# Sequence variants of a minibinder against a Gordonia protein

The target was an Immunity protein 63 domain-containing protein from Gordonia.

Target sequence: MTVVDGGLDESMKSRIVELGRRMGAIDEDLPELSHLRDDGVPSCWQKHGVWHLTVRERANIVSDRQTTSADEFLFFVAESIAERMSRRLHPPGTPDFRRVSWQAQFDILRTINPAWADTWLRQTRSQLVDAGVDDDVIALLPTG

Starting binder sequence: MDDLSKRYLKSYHKIRRILKENPSSGGLSEVRSEIKGILEAFGEVEKYKDIYDKFKDPFLTSYSKDSLEKLINGIHKSFVNIVWGPA

A model of the two together, with the target as the first chain:
Amino acid sequence: MTVVDGGLDESMKSRIVELGRRMGAIDEDLPELSHLRDDGVPSCWQKHGVWHLTVRERANIVSDRQTTSADEFLFFVAESIAERMSRRLHPPGTPDFRRVSWQAQFDILRTINPAWADTWLRQTRSQLVDAGVDDDVIALLPTG
Amino acid sequence: MDDLSKRYLKSYHKIRRILKENPSSGGLSEVRSEIKGILEAFGEVEKYKDIYDKFKDPFLTSYSKDSLEKLINGIHKSFVNIVWGPA
């Protein structure tokens, strides 16, 4: 996989910074906007009209979510921010961690865009079902 | 979900299917091969490295249906905890 060194255009950078502000994020909740990091922090970049949200560890591309839609890209970014915010606010080891962190993610997304929150919920439920997770754990997901 | 998580879940379901069907020695060898590949892949990614570290030694002695079942169940519990947090 070829990594583009051009970074994000200033318009998309401004949109992501504003999105983070609206979500109540601090700088550590945001992805890297200037270059592709190799330390597991998500990085935003673009090449030939394709937006990328990439997680890299040294030489390994752990994930690379791609889209040609700016709105869909902002959704990918919002999901990343909401997850990082919720884990900072409710660290692993918190009593009832799954319920409270999932509720926080949903609430943060819902405040920005109810359709994003609904999509996140459906995708998360589907992933848990596919993984064979117990129904009483799946029931901890937000109801809306 | 990241690409490794998707690869792992595909292998997990294959392994569980084989173990459920009262496998031959060939089937158990196939399960060991799948688990070895997944453990090695987890060891290369910091997010999942703890799974490799925890199960690399138990893998070396897990050859029977029962031990392989215990092994994959433990791996899966750790995987779920990493992806969706602890209980």
């Amino acid at each position: 996989m070829t990594v583009v060194d051009g970074g994000l255009d200033e318009s998309m950078k401004s949109r992501i910074v504003e999105l983070g502000r609206r979500m109540g994020a601090i700088d550590e909740d945001l992805p890297e906007l200037s270059h592709l990091r190799d330390d597991g922090v998500p990085s935003c970049w673009q090449k030939h009209g394709v937006w990328h949200l990439t997680v890299r560890e040294r030489a390994n591309i752990v994930s690379d979510r791609q889209t040609t839609s700016a709105d869909e890209f902002l959704f990918f970014v919002a999901e990343s921010i909401a997850e990082r915010m919720s884990r900072r606010l409710h660290p692993p080891g918190t009593p009832d961690f799954r319920r409270v962190s999932w509720q926080a993610q949903f609430d943060i997304l819902r405040t920005i865009n109810p359709a994003w929150a609904d999509t996140w919920l459906r995708q998360t439920r589907s992933q848990l079902v596919d993984a064979g997770v117990d129904d009483d754990v799946i029931a901890l997901l937000p109801t809306g | 979900m990241d690409d490794l998580s998707k690869r792992y879940l595909k292998s997990y379901h294959k392994i569980r299917r084989i173990l459920k069907e009262n496998p031959s020695s060939g089937g158990l060898s196939e399960v060991r091969s799948e688990i070895k590949g997944i453990l090695e892949a987890f060891g290369e990614v910091e997010k999942y490295k703890d799974i490799y570290d925890k199960f690399k030694d138990p893998f070396l002695t897990s050859y029977s249906k029962d031990s392989l079942e215990k092994l994959i169940n433990g791996i899966h519990k750790s995987f779920v905890n990493i992806v969706w947090g602890p209980a």

All structures and binding effects were computed rather than measured, and they may be mistaken.

(1) Judged against the starting sequence, the first parent, Leu9Phe+Ala87Leu conferred greatly diminished predicted binding. Binder Leu9, in helix 1, had rested on target Ala131, while the C-terminal Ala87 had grazed target Arg98. The mutant could not be placed reliably. Added bulk may have crowded the interface, but neither change was isolated.

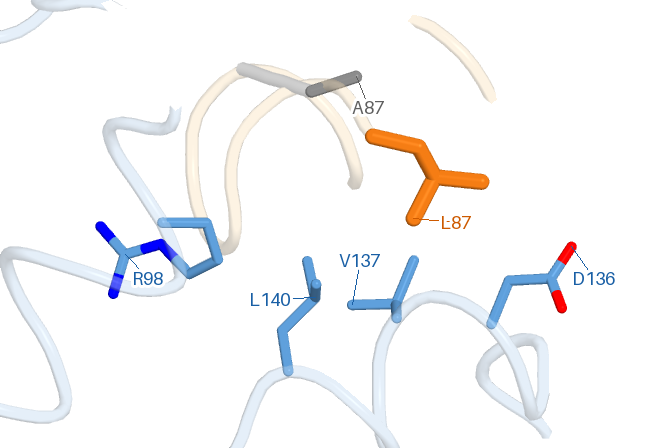
Ala87Leu near target Arg98, Asp136, Val137 and Leu140, with the old side chain gray, the new one orange and target residues blue. Only one of the repeated predictions is pictured each time, with dashes for its possible hydrogen bonds; the text counts only contacts that most of the models share.

(2) His13Tyr+Trp84Phe was evaluated, and the verdict was a large predicted loss. Binder His13, in helix 1, had hydrogen-bonded to the backbone of target Asp130, and Trp84, in helix 4, had nestled among target Trp102, Gln127, Leu128 and Ala131. No dependable complex emerged, suggesting that aromatic character alone was insufficient at one or both positions.

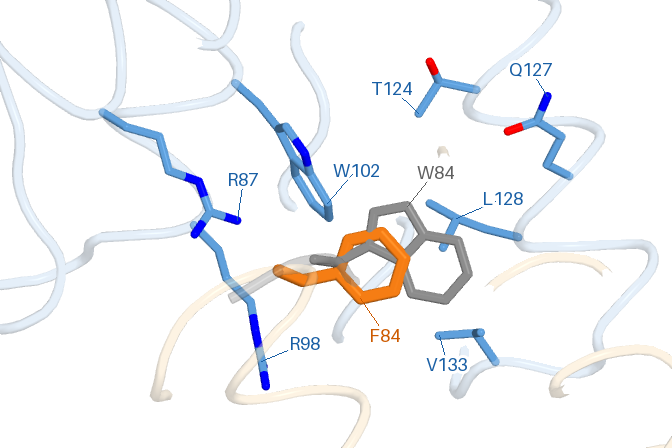
Trp84Phe among target residues including Trp102, Gln127, Leu128 and Val133.

(3) With Gly85Gln, affinity was expected to decrease sharply. Gly85, in the binder's C-terminal loop, had made a backbone hydrogen bond to target Arg98, whereas the mutant's binding mode was uncertain. That bond may have required a backbone conformation readily available only to glycine.

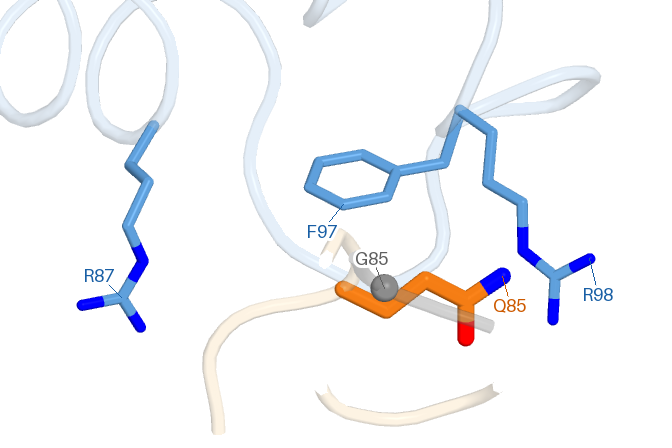
Gly85Gln beside target Arg87, Phe97 and Arg98.

(4) Introducing His76Leu+Trp84Phe gave much looser modelled binding. Binder His76, in helix 4, had hydrogen-bonded to the backbone of target Ala131, which a leucine side chain cannot do, and phenylalanine offered less packing surface than tryptophan. No convincing arrangement was found. Trp84Phe was shared with mutant 2, which cast suspicion on it without isolating it.

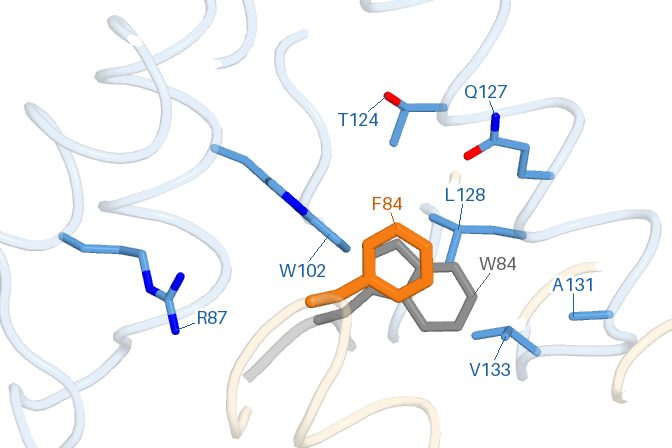
Trp84Phe with target residues including Trp102, Gln127, Leu128 and Ala131.

(5) Checked in silico, Tyr12Ala looked like a major downgrade. Binder Tyr12, in helix 1, had only brushed target Ala131, yet the mutant had no well-defined position on the target. So small a contact did not explain the result; the ring perhaps supported the binder's own fold.

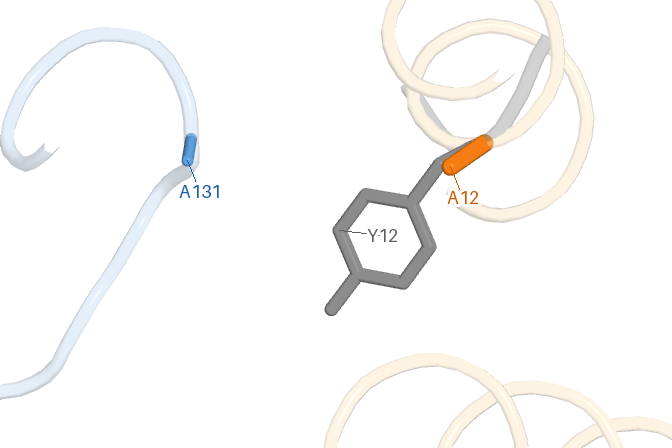
Tyr12Ala next to target Ala131.

(6) Relative to the parent sequence, Glu44Gln+Glu46Ser conferred improved predicted binding. Binder residue 44, in helix 2, kept its backbone hydrogen bond to target Asn60. In helix 3, Ser46 kept the backbone bond to target Glu57 and replaced packing against it with a further hydrogen bond. A small hydroxyl plausibly suited this acidic neighbor better than another carboxylate. Both changes were carried forward.

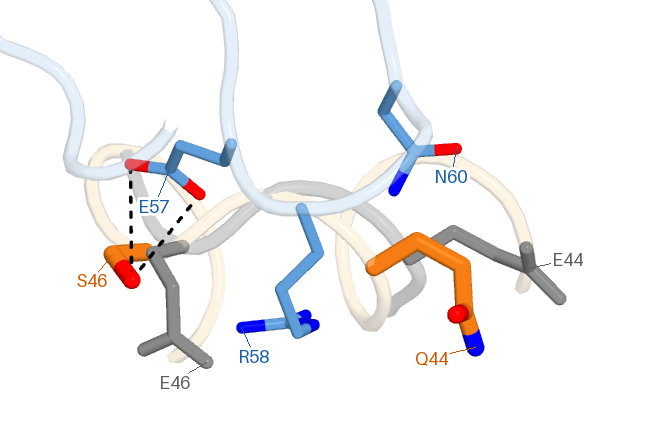
Glu44Gln+Glu46Ser alongside target Glu57, Arg58 and Asn60.

(7) For Leu4Phe+Asn81Met, the computed verdict was a loss. In binder helix 1, Phe4 formed a main-chain hydrogen bond with target Val62, which leucine had scarcely reached. In helix 4, Met81 gave up asparagine's hydrogen bond to target Arg98 and found no lasting contact, possibly outweighing that addition.

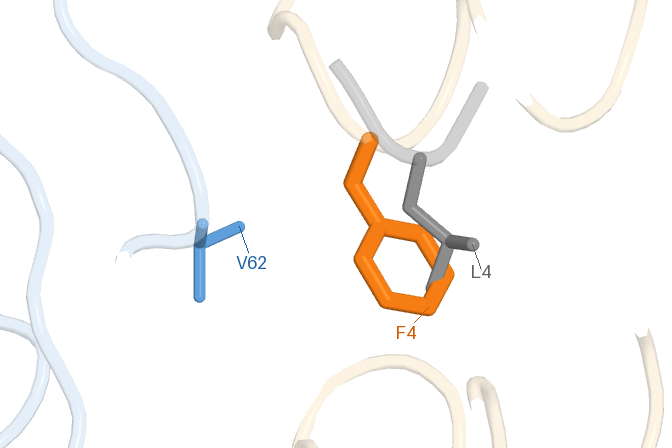
Leu4Phe beside target Val62.

(8) In the case of His13Lys+Ser29Glu, affinity was predicted to decrease. Binder Lys13 formed a salt bridge with target Asp130 in place of histidine's bond to that residue's backbone. Position 29, in helix 2, made no persistent target contact before or after. The ion pair may have been a poor exchange, although an indirect effect of Glu29 remained possible.

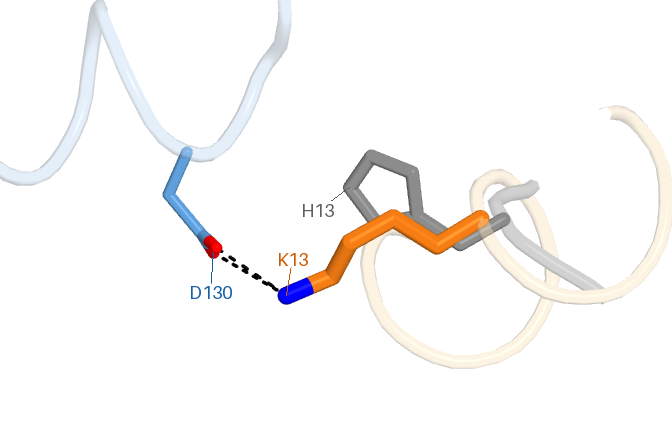
His13Lys beside target Asp130.

(9) When Ala87Met was introduced, modelled binding loosened. The binder's last residue went from skimming target Arg98 to lying against Arg98, Val133 and Val137. Binder His13 and Pro86 also gained hydrogen bonds to target Asp130 and Arg98, respectively, but Pro86 left target Pro92. These mostly added contacts did not readily explain the decline.

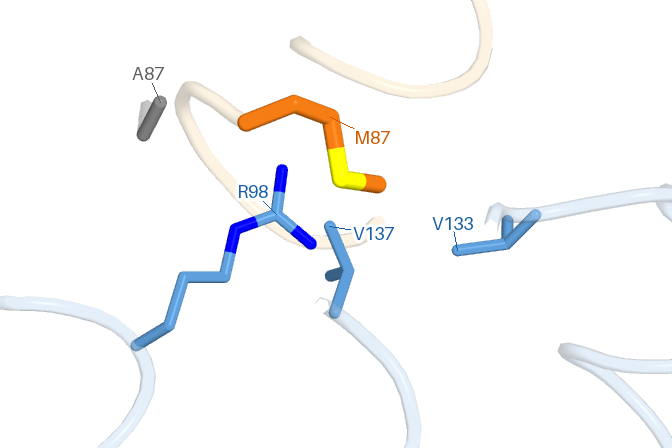
Ala87Met with target Arg98, Val133 and Val137.

(10) Ser46Glu appeared in silico to be a downgrade. This reversion preserved the binder's backbone bond to target Glu57 but removed serine's additional hydrogen bond, and probably restored charge repulsion. Because Gln44 stayed in place, the comparison supported a contribution from Ser46 itself in mutant 6.

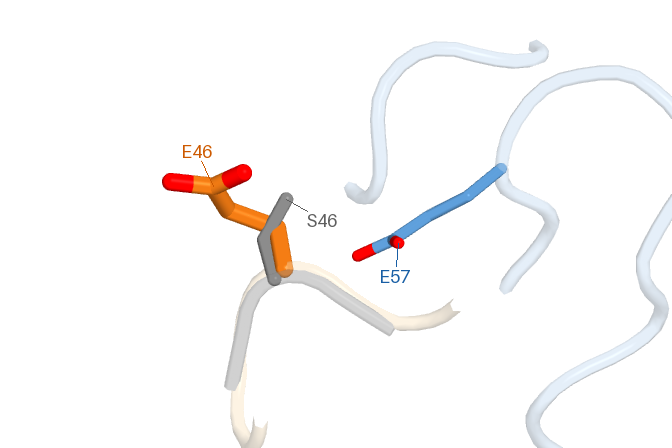
Ser46Glu next to target Glu57.

(11) Compared with the parent sequence, Met1Thr conferred diminished predicted binding. Both residues, at the binder's N terminus, lay against target Gln127, and binder Asp3 gained contacts with target Ser63 and the Asp64 backbone. The contacts gave no clear reason for the loss.

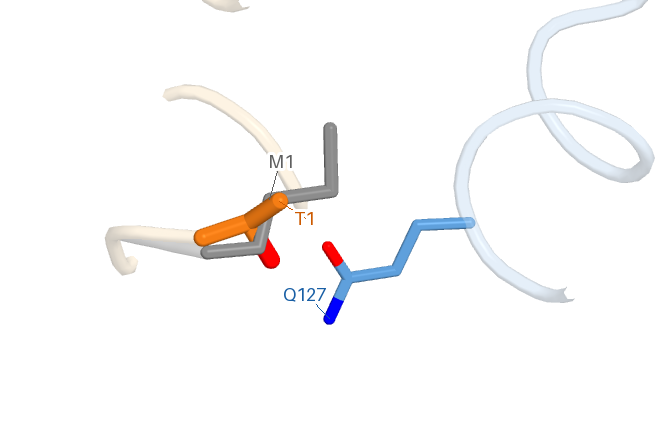
Met1Thr beside target Gln127.

(12) Asp3Glu+Ile82Val was assessed, and the predicted verdict was neutral. Binder residue 3, in helix 1, retained its main-chain hydrogen bond with target Val62, and residue 82, in helix 4, remained at the fringe of target Arg87. Conservative changes seemed tolerable at these backbone-mediated or marginal contacts, and the parent sequence was retained.

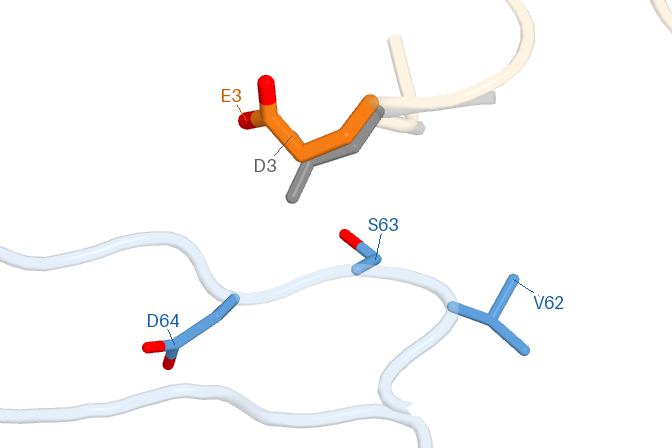
Asp3Glu along target Val62, Ser63 and Asp64.

(13) With Asp2Tyr+Gln44Leu, affinity was expected to fall steeply. Asp2, in the binder's N-terminal loop, had leaned on target Val62 and Ser63, and the Gln44 backbone had bonded to target Asn60. Making both positions more hydrophobic left no trustworthy model of the complex, and the two effects could not be separated.

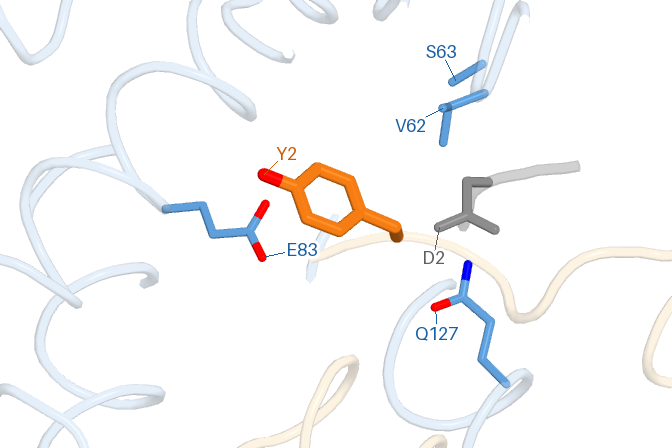
Asp2Tyr laid onto the parent's pose, near target Val62, Ser63, Glu83 and Gln127.

(14) Introducing Leu4Ile produced tighter modelled binding. Where binder Leu4 had made only glancing contact with target Val62, isoleucine packed against it. Branching closer to the backbone presumably put hydrophobic surface within better reach of this strand residue. The mutant became the parent sequence.

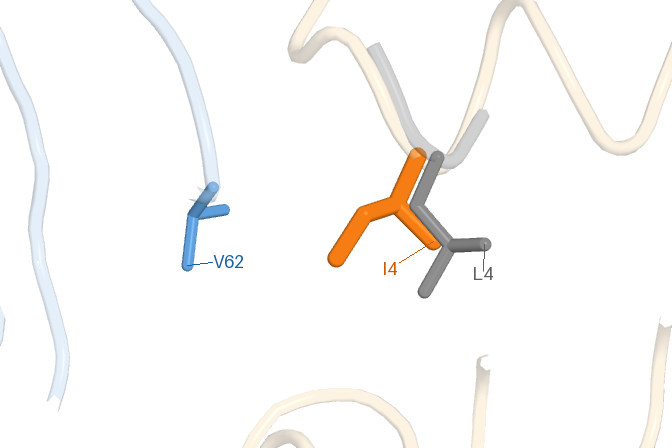
Leu4Ile beside target Val62.

(15) Examined in silico, Asp3Leu looked about equal to the parent sequence. Binder Leu3 kept the main-chain bond with target Val62 and lay across Ile61, Val62 and Ser63. However, aspartate's bond to the target Asp64 backbone disappeared, as did the packing of binder Ile4 against target Val62. Gains and losses apparently cancelled, and the change was not kept.

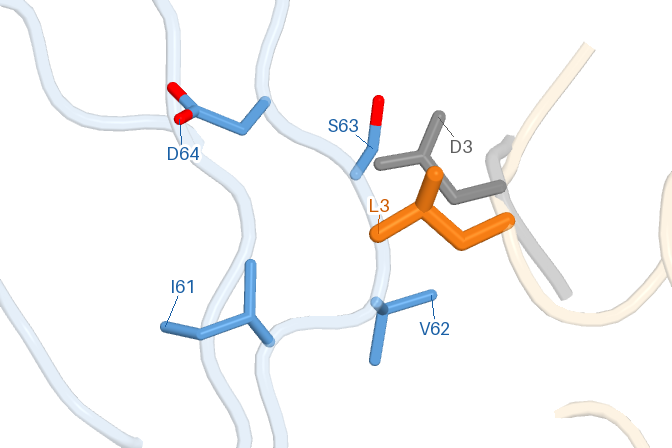
Asp3Leu along target Ile61, Val62, Ser63 and Asp64.

(16) Against the parent sequence, Tyr12Met+Trp84Ile conferred far weaker predicted binding. Binder Ile84 touched target Arg98 and Trp102 but lacked tryptophan's reach to Gln127, Leu128, Ala131 and Val133. Binder Met12 made no stable contact, and His76 stopped packing against target Ala131. Removal of the broad indole ring was a likely cause, though mutant 5 suggested that losing Tyr12 could also have mattered.

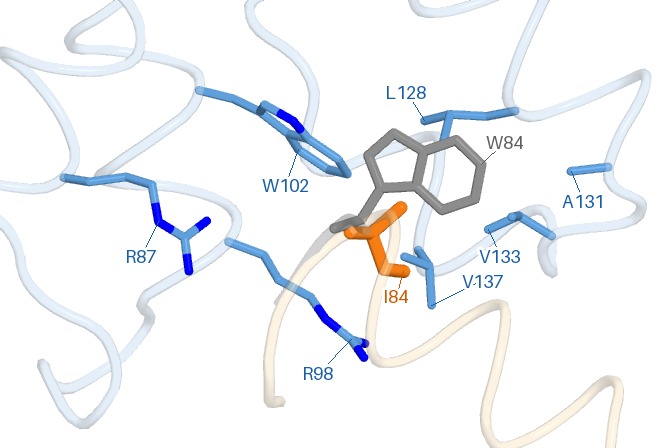
Trp84Ile among target residues including Arg98, Trp102, Leu128, Ala131 and Val133.

(17) In the case of Asp3Asn+Val45Lys, predicted affinity dropped greatly. The binder shifted: Asn3 bonded to target Glu57 and the Gly40 backbone, and binder residues 2, 3, 4 and 45 all lost their contacts with target Val62. Binder Met1 left target Gln127 for Glu83, which also paired with binder Lys6, while binder Arg7 met target Asn60. Placing a charge at loop position 45, against a hydrophobic valine, may have driven the shift, but it was not tested alone.

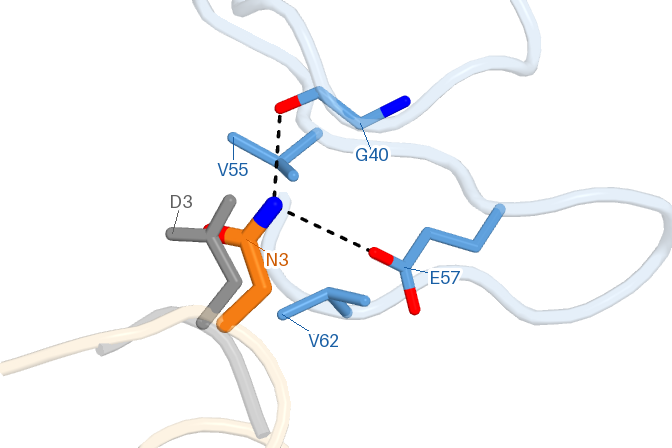
Asp3Asn near target Gly40, Val55, Glu57 and Val62, with the parent binder laid onto the new pose.

(18) For Val83Met, the computed verdict was a loss. Binder Val83, in helix 4, had made a backbone hydrogen bond to target Arg87, whereas methionine hardly met that residue. The longer side chain may have altered how the end of the helix sat.

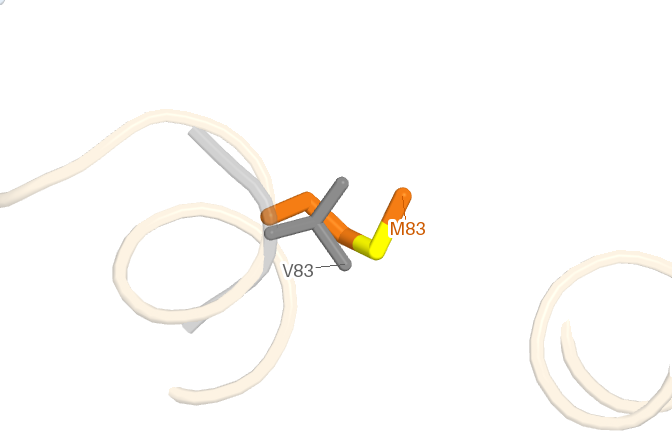
Val83Met, with no target residue close enough to be drawn.

(19) When Pro86Ala was introduced, predicted binding became looser. Pro86, in the binder's C-terminal loop, had rested against target Pro92 and Phe97, but alanine held no consistent contact. Target Arg98 also lost its bond to binder Asn81 and gained one to the Trp84 backbone. The proline ring probably supplied both nonpolar surface and loop rigidity.

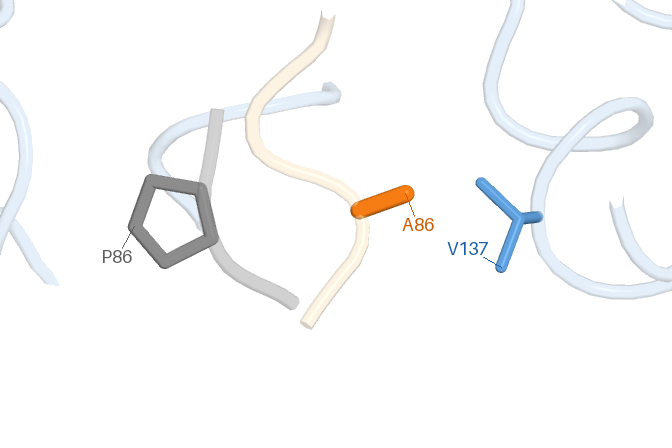
Pro86Ala near target Val137, with the parent binder laid onto the new pose.

The best design overall carried Leu4Ile+Glu44Gln+Glu46Ser. It was predicted to bind far better than the starting sequence, and its interface was modelled with confidence.

Final binder sequence: MDDISKRYLKSYHKIRRILKENPSSGGLSEVRSEIKGILEAFGQVSKYKDIYDKFKDPFLTSYSKDSLEKLINGIHKSFVNIVWGPA

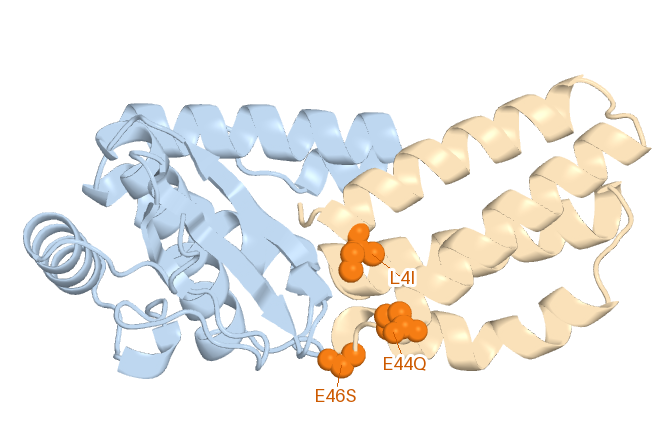
The final complex, with the target pale blue, the binder pale orange and side chains that differ from the start as orange spheres.

Taken together, the predictions favored a binder that engaged two regions. At the target's strands, they favored branched hydrophobic residues, binder Ile4 and Val45, against target Val62, and a small hydrogen-bonding residue, binder Ser46, beside target Glu57. Binder positions 3 and 44 contributed backbone hydrogen bonds, and position 3 accepted aspartate, glutamate or leucine.

At the target's helices and adjoining loops, the preferred design placed the large aromatic Trp84 against target Trp102, Gln127, Leu128, Ala131 and Val133, flanked by the binder's nonpolar Leu9 and Val80. Polar binder residues His13, His76 and Asn81 bonded to target Asp130, Ala131 and Arg98, respectively, although these three and Trp84 were changed only in double mutants. Single changes supported keeping binder Met1, Tyr12, Val83, Gly85, Pro86 and Ala87. The predictions argued against an acidic side chain at binder position 46, added bulk at 85 or 87 and, less directly, a charge at 45 or a smaller side chain at 84.